The target is the beta subunit of an aromatic-ring-hydroxylating dioxygenase from Alcaligenaceae. The site spans a loop and the strand that follows it, an adjoining helix, and a loop near the C-terminus. The binder is a nanobody, and both chains are numbered sequentially as shown.

Target sequence: MKMIAPDAELRTNIEDFLIAEARMLDQRRFEEWASLFTEDGYYWAPSKPEQQDPWNEVSLFFDDREIMENRIARLRHPKIYAQLPASRAVRQISNIKIDDHEEGGLIQAHSTFFMFEHRPTLPHPVERIFAGHVTHCLLRSDGTFKIASKKVLIANCDAVHDPMFVYF

Starting nanobody: QVQLQESGGGLVQPGGSLRLSCAASGSIDSLYQVGWYRQAPGKQREPVAISLTRRYIKYAEPVKGRFTISRDNAQNKVYLQMNSLKPEDTAVYYCWLYDVLTGEESWGQGTQVTVSS

Computed backbone of the complex, before any changes:
């Protein structure tokens, strides 16, 4: 186990990575975003604050690379959802904390996010606000990072939600 | 909403095998999580085998190594192969599908499995 206190360069590089990820998602560049994950990586959004793992209960999301690709494909073929206009989202990332040690080249980065979603439906638009805690498990790769896992715990994860056609 | 119908249940001796089948009324694809639950008399319904994704399959501890979940998307079917059956496996078995995009669940009507000598 290698004990490293994050230095300013590492912190800056992780912040830049998280900002780039957020921009990909806001710009609906989902295929580029999915490619940030390792081959065995996954994206998990629990449906309850106390959910301990993705196996025992249905989650808001539990996507490996195959599910991400298929979900993105369904989002790109809007005739399945012809009545649902594409969401426009803006998110901010803040409160970044990087754990002070690595194991196996993996770094845990914690953050919070705030996201405004606008769906320009008729006759009235539908707008949602999401906020939550994010944990990225990052692997160093070719001068940048890959995502081994991303956990997103939104503040209202156990509320009744309309279907989600965005990633956080 | 997809309609589900289970078949393949019945009476079997301890140590025997059964293969449960679940027919879906519409196309299923990799966006459905699929699974089997069971409910013994006087007990709560419990998960038996859940395929969250193709790579992530969970089995309840009492059935690990004996039961195998699988699916055939071309035929819109989900299977549960049950080997080395024990009296404790006696229950009504329910097929379950979950559309990960819409959040909709579908349940079958159940098929009885009875393991006794």
């Amino acid at each position: 186990m290698k004990m490293i206190a994050p230095d300013a360069e590492l912190r800056t590089n992780i912040e830049d990575f998280l900002i780039a990820e957020a921009r990909m998602l806001d710009q609906r560049r989902f295929e580029e975003w999915a490619s940030l994950f390792t081959e065995d990586g996954y994206y998990w959004a629990p449906s309850k604050p106390e959910q301990q793992d993705p196996w025992n209960e249905v989650s808001l999301f539990f996507d490996d690379r195959e599910i991400m690709e298929n979900r993105i494909a369904r989002l790109r073929h809007p005739k399945i959802y012809a009545q649902l206009p594409a969401s426009r989202a803006v998110r901010q990332i803040s409160n970044i904390k990087i754990d002070d040690h690595e194991e196996g080249g993996l770094i845990q980065a914690h953050s919070t996010f705030f996201m405004f979603e606008h769906r320009p439906t008729l006759p009235h638009p539908v707008e949602r606000i999401f906020a939550g805690h994010v944990t990225h498990c990052l692997l160093r790769s070719d001068g940048t990072f890959k995502i081994a896992s991303k956990k997103v715990l939104i503040a209202n994860c156990d509320a009744v939600h309309d279907p989600m056609f965005v990633y956080f | 909403q997809v309609q589900l119908q289970e078949s393949g249940g019945g009476l079997v001796q301890p140590g025997g095998s059964l293969r449960l089948s679940c027919a879906a009324s519409g196309s299923i694809d990799s966006l459905y999580q699929v699974g089997w639950y069971r409910q013994a008399p006087g007990k709560q319904r419990e998960p038996v085998a859940i395929s969250l994704t193709r790579r992530y399959i969970k089995y309840a501890e009492p059935v690990k190594g004996r039961f195998t979940i699988s699916r055939d998307n071309a035929q819109n079917k989900v299977y549960l192969q049950m080997n080395s059956l024990k009296p404790e496996d006696t229950a009504v078995y329910y097929c379950w599908l979950y559309d990960v995009l819409t959040g909709e669940e579908s349940w079958g009507q159940g098929t009885q499995v009875t393991v006794s000598s």

All structures and binding effects described here are computed, not measured. Every edit is made in the nanobody, and each variant is built on and compared with the running best, initially the starting design.

The first variant is S30P+T53R+R54Q. In CDR1, S30 hydrogen bonds to target N70. In CDR2, T53 rests against target F62, D64 and I67 and hydrogen bonds to D64, while R54 forms a salt bridge with target E66. When these edits are introduced, the predicted complex is weaker, and they are discarded. No reliable pose emerges. Disturbing several polar contacts at once may be responsible, but the effects cannot be separated.

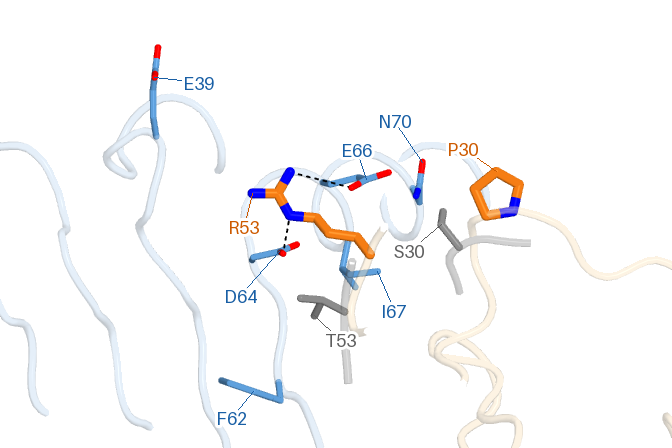
T53R and S30P near target F62, D64, E66, I67 and N70, with old side chains in gray, new ones in orange and target residues in blue. Here and below, any dashes link polar atoms that lie close in one sampled model; the discussion ignores those that don't recur across predictions.

The next edit is Y56G, at a CDR2 tyrosine that lies against target W55, F62 and D64 and hydrogen bonds to the backbone of target D40. Our model estimates that it diminishes binding, so Y56 stays. The variant cannot be placed with confidence. Glycine probably leaves the target's aromatic patch uncovered and may also loosen the loop.

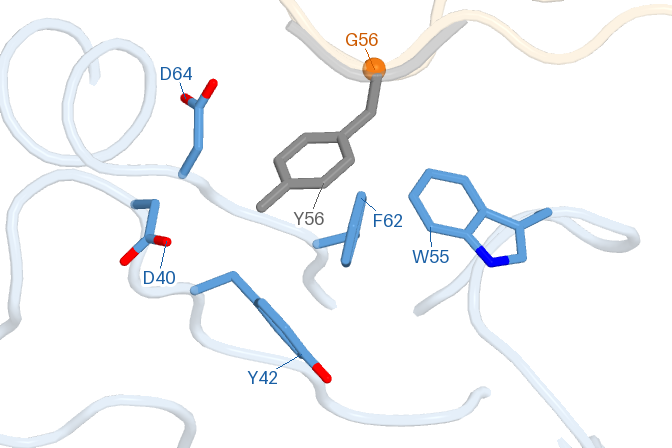
Y56G laid onto the earlier design's pose, near target D40, W55, F62 and D64.

L52E+L101M+T102S spans CDR2 and CDR3. L52 contacts target W55 and F62, L101 contacts target R74 and F165, and T102 only grazes target P163. Here the edits lower predicted binding and are dropped. The binding geometry is uncertain. A carboxylate against two aromatic rings is a plausible cause, although L52E is not tested alone.

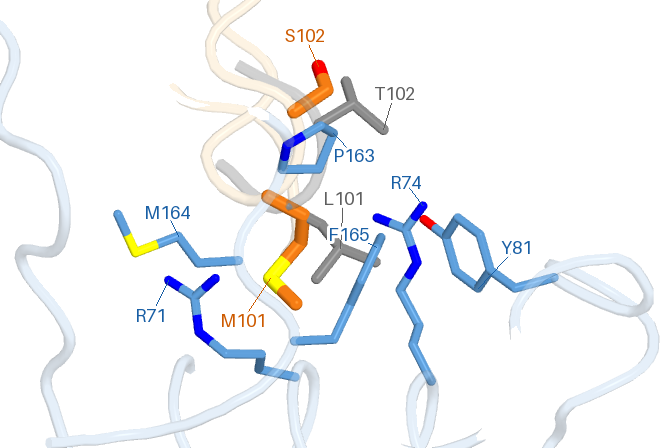
L101M and T102S laid onto the earlier design's pose, near target R74, P163 and F165.

S30Q+T53K+Y56V changes the serine bonded to target N70, the threonine bonded to target D64 and the tyrosine on target W55 and F62. With these edits, the modelled complex is weaker, and the starting design remains the running best. Again there is no dependable pose. Losing the ring at position 56 could suffice, as the glycine variant suggests, and lysine may also fit poorly at position 53.

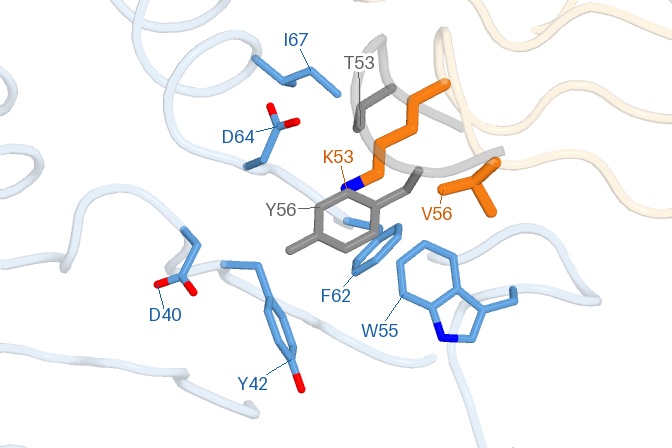
T53K and Y56V near target W55, F62, D64 and I67.

L52V+T53F+R54N replaces consecutive CDR2 residues that together touch target W55, F62, D64, E66 and I67. Our model estimates diminished binding, and the edits are not kept. The variant has no well-defined placement. Like the earlier replacements for T53, phenylalanine is much larger and may crowd the site, though its companion edits could also be responsible.

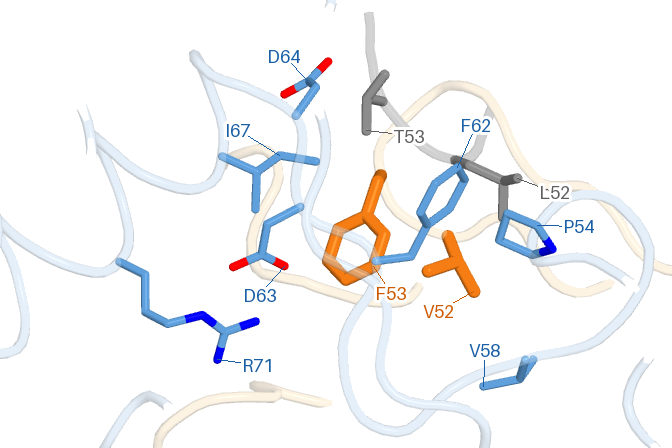
T53F and L52V near target V58, F62, D64 and I67.

Y98F removes the hydroxyl from a CDR3 tyrosine that leans on target V58. Here the edit keeps predicted binding about steady and is not adopted. Phenylalanine makes the same contact, suggesting that the hydroxyl contributes little.

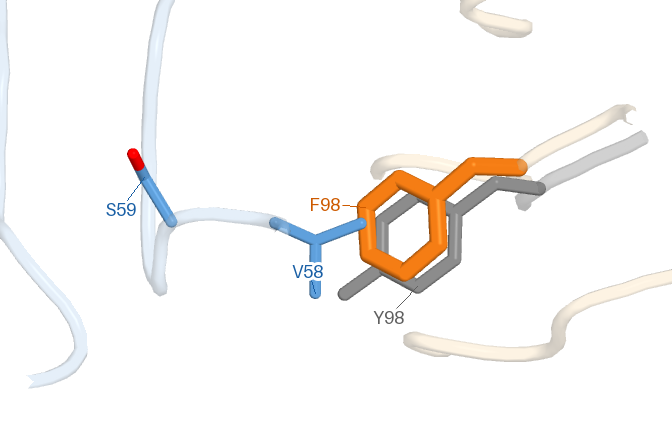
Y98F beside target V58 and S59.

G103F adds a side chain at a CDR3 position with no stable target contact. When it is introduced, the predicted complex is tighter, and this variant becomes the running best. F103 settles against target L60, H161, D162, P163 and M164, and binder T102 now packs against target P163. The ring probably helps by burying surface that glycine cannot reach.

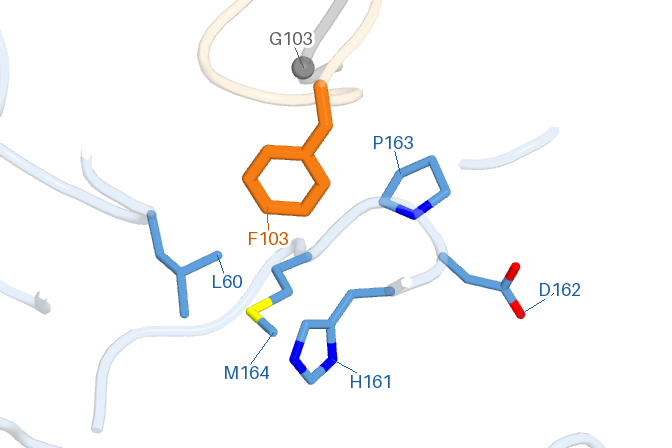
G103F among target L60, H161, D162, P163 and M164.

Y98R returns to the tyrosine on target V58. Our model estimates that it boosts binding greatly, and it is carried forward. R98 keeps that contact and hydrogen bonds to the backbone of target S59. Binder L52 gains contact with target V58 and binder K58 with target N56, while packing of T53 on target D64 and of F103 on target P163 is lost. Arginine's long stem likely substitutes for the ring, while its tip makes a bond that neither aromatic residue does.

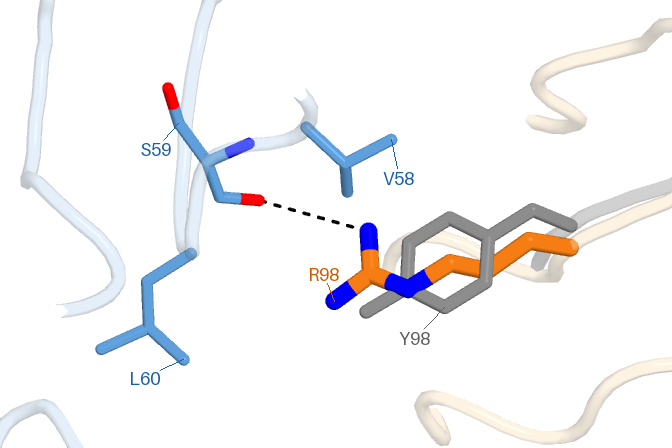
Y98R beside target V58, S59 and L60.

L31F enlarges a CDR1 leucine lying along target N70, R71 and R74. Here predicted binding holds about steady, and L31 is retained. F31 makes no consistent contact, the S30 bond to target N70 breaks, and Y56 leaves target F62. Binder Y32, however, moves against target E66, I67 and N70, which may offset these losses.

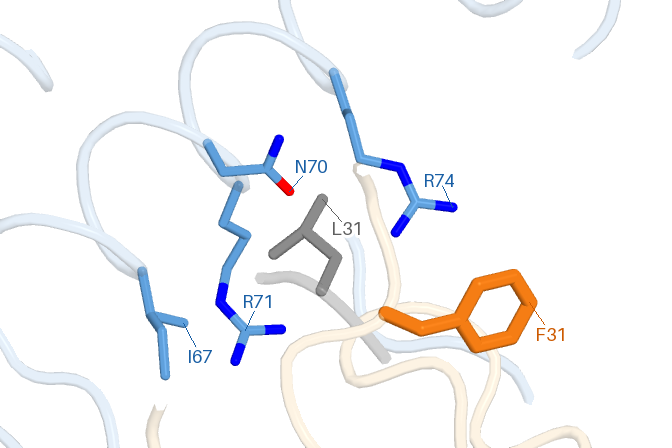
L31F near target I67, N70, R71 and R74.

In S30T+R55L+R98D, S30 touches target E66 and bonds to N70, R55 has no lasting contact, and R98 engages target V58 and the S59 backbone. When the edits are introduced, the predicted complex is far weaker, and they are rejected. No credible pose is found. R98D is the likeliest cause, though it is not isolated, because aspartate is short and cannot donate arginine's hydrogen bond.

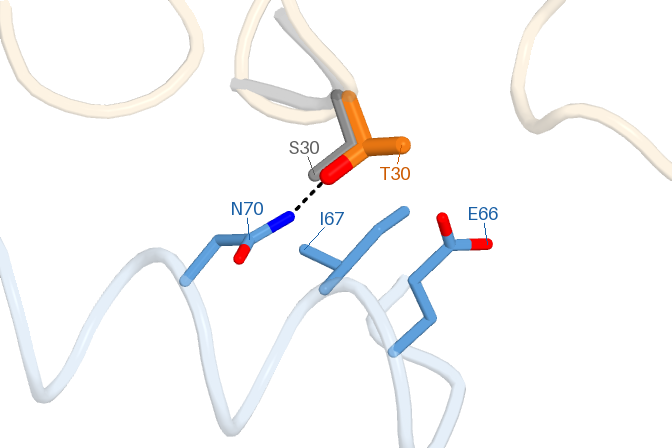
S30T near target E66, I67 and N70.

T102S, now on its own, trims the threonine resting on target P163. Our model estimates essentially no change in binding, so T102 stays. Serine preserves the contact. The methyl group seems dispensable, which points to L52E or L101M as the problem in the earlier combination.

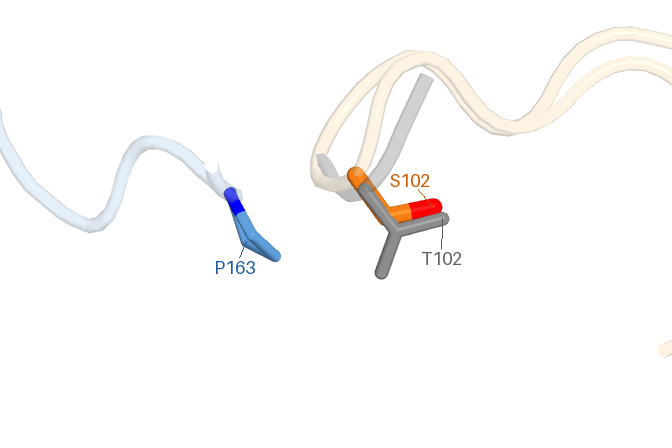
T102S beside target P163.

K58L+V100L+L101I alters CDR2 and CDR3. K58 touches and hydrogen bonds to target N56, and the V100 backbone bonds to target R71. L101 contacts target R71, R74 and F165 and shares a backbone hydrogen bond with target M164. Here the edits raise predicted binding, giving a new running best. L58 touches target N56 without the bond, L100 additionally reaches target I67, and I101 keeps the leucine's contacts. Binder I50 now meets target V58, and T53 again packs against target D64. Added nonpolar packing may explain the gain, but no single edit can be credited.

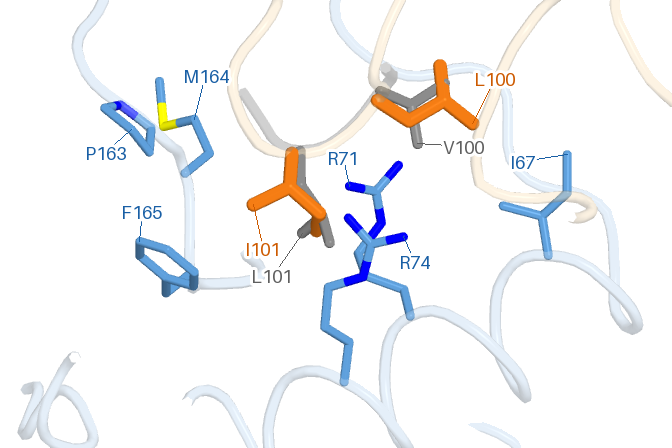
L101I and V100L near target I67, R71, R74, M164 and F165.

L58Q puts an amide in place of the leucine on target N56. With this edit, the modelled complex is weaker, so L58 is kept. Q58 still touches target N56 but forms no hydrogen bond. Binder R55 gains a salt bridge with target D40, and T53 loses its packing against target D64. A nonpolar side chain appears to suit position 58 better, though the contacts only partly explain why.

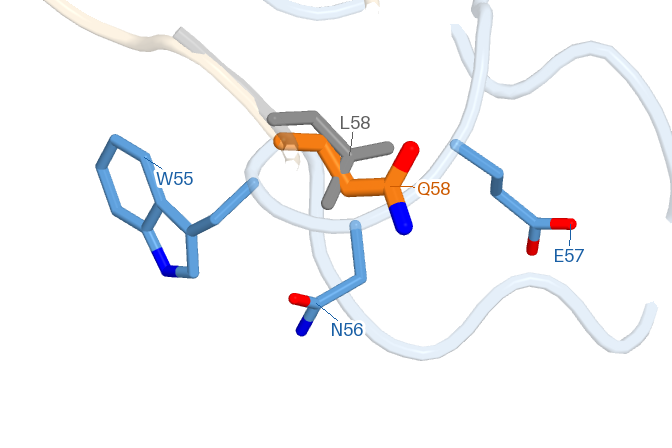
L58Q beside target W55, N56 and E57.

R54S+D99Q+E105Q replaces charged residues with neutral ones. R54 forms a salt bridge with target E66, D99 forms one with target R74, and E105 has no persistent contact. Our model estimates that the edits boost binding, and all are carried forward. S54 bonds to target D64 through both backbone and side chain and still touches E66. Q99 bonds to target Y81, while Q105 remains uninvolved. R98 adds a bond to the target L60 backbone, although T53 leaves target I67 and I101 leaves target R71. The new hydrogen bonds may together outweigh the lost salt bridges.

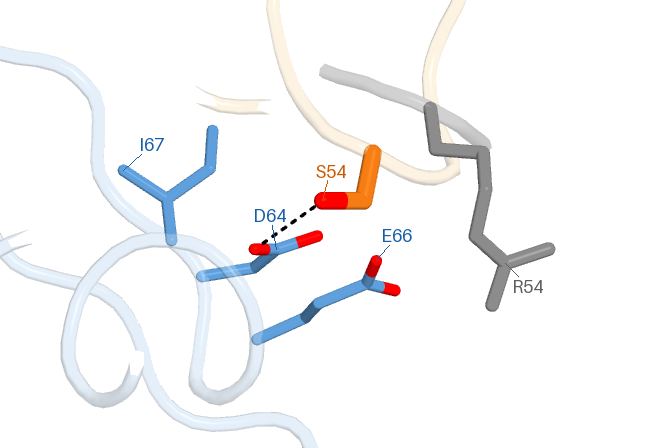
R54S beside target D64, E66 and I67.

S30G+L52R+L100G touches every CDR. S30 bonds to target N70, L52 covers target W55, V58 and F62, and L100 contacts target I67 while its backbone bonds to R71. Here the edits sharply lower predicted binding and are discarded. G30 merely brushes target I67 and N70, and G100 keeps only the backbone bond. R52 bonds to the backbone of target W55 and N56 and lies against E57, V58 and F62. Binder S54 trades its backbone bond to target D64 for a bond to E66, and I50 leaves target V58. Lost packing and a charge on a nonpolar patch probably cost more than the new bonds return.

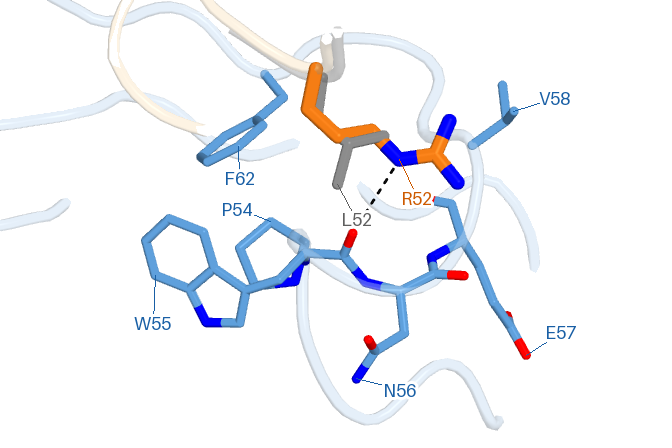
L52R near target W55, N56, E57, V58 and F62.

I101V shortens the isoleucine that contacts target R74, Y81 and F165 and shares a backbone bond with target M164. When it is introduced, the predicted complex is about as tight as before, and I101 remains. Valine keeps only the F165 contact and the backbone bond, suggesting that these matter most at this position.

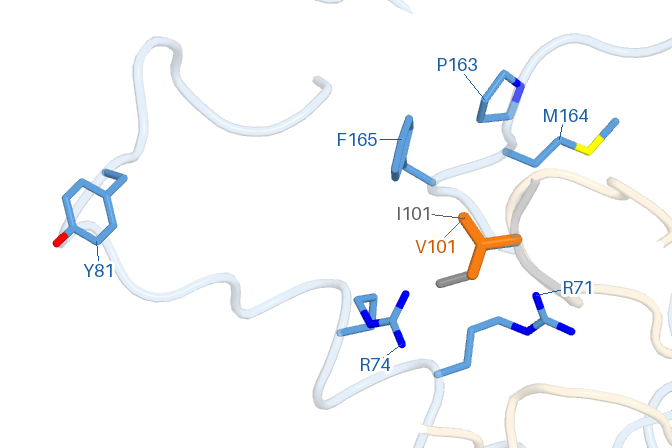
I101V near target R74, Y81, M164 and F165.

L52D+Q99W+L100E replaces the leucine on target W55, V58 and F62, the glutamine bonded to target Y81, and the leucine on target I67. Our model estimates greatly diminished binding, and the running best is unchanged. The variant cannot be positioned reliably. Carboxylates facing nonpolar surfaces are a likely penalty, and tryptophan's bulk may add to it.

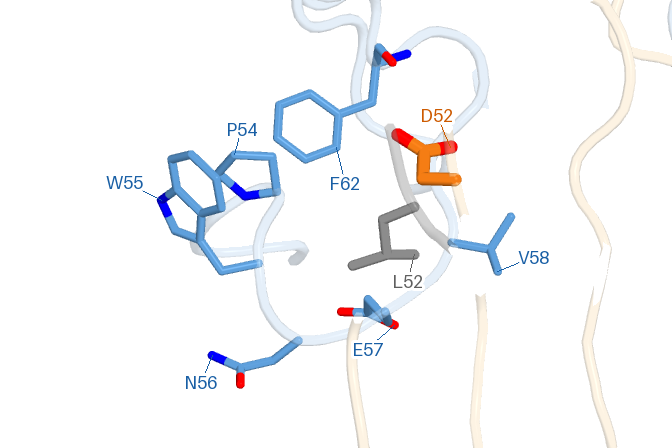
L52D laid onto the earlier design's pose, near target W55, V58 and F62.

R55S shortens a CDR2 arginine that only skims target D64. Here the edit leaves predicted binding about steady and is not adopted. S55 is equally peripheral, consistent with a minor role for this position, and neighboring S54 gains a hydrogen bond to target E66.

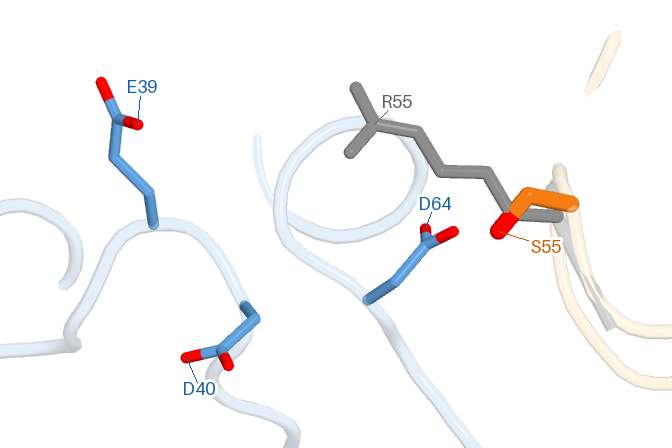
R55S near target E39, D40 and D64.

The best design overall carries R54S+K58L+Y98R+D99Q+V100L+L101I+G103F+E105Q. It is predicted to bind far better than the starting design, with a confidently modelled interface.

Final nanobody: QVQLQESGGGLVQPGGSLRLSCAASGSIDSLYQVGWYRQAPGKQREPVAISLTSRYILYAEPVKGRFTISRDNAQNKVYLQMNSLKPEDTAVYYCWLRQLITFEQSWGQGTQVTVSS

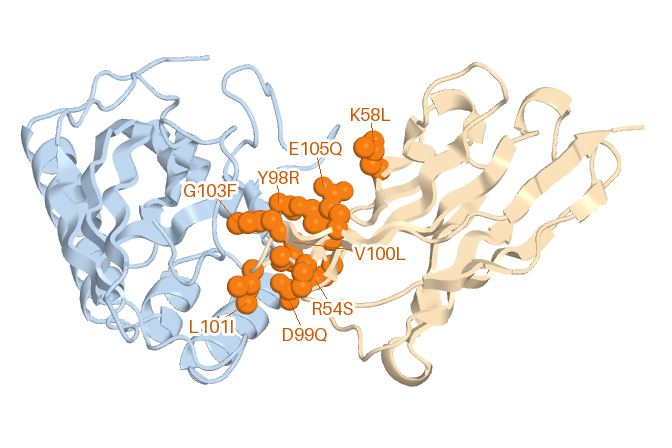
The whole final complex, with the target in pale blue, the binder in pale orange and side chains that differ from the start as orange spheres.

For this target, the predictions favor nonpolar packing secured by hydrogen bonds, several of them to the target backbone. The clearest gains come from CDR3, with arginine at position 98 reaching across target V58 to the S59 and L60 backbone, and phenylalanine at 103 against target L60, H161 and M164. Between them, the best design places glutamine at 99 toward target Y81, leucine at 100 on target I67, and a branched nonpolar residue at 101 on target F165. In CDR2, the predictions favor tyrosine at 56 on target W55 and leucine over glutamine at 58. Combined edits also support leucine at 52 and small hydroxyl-bearing residues at 53 and 54 beside target D64. CDR1 meets the target helix through D29, which pairs with target R74, and through S30 and L31.

Binder positions 31, 55 and 102 tolerate the single edits tried. The predictions argue against removing the ring at 56 and, with the caveat that these edits never come alone, against charge at 52, bulk at 53, glycine at 100, and acidic residues at 98 or 100.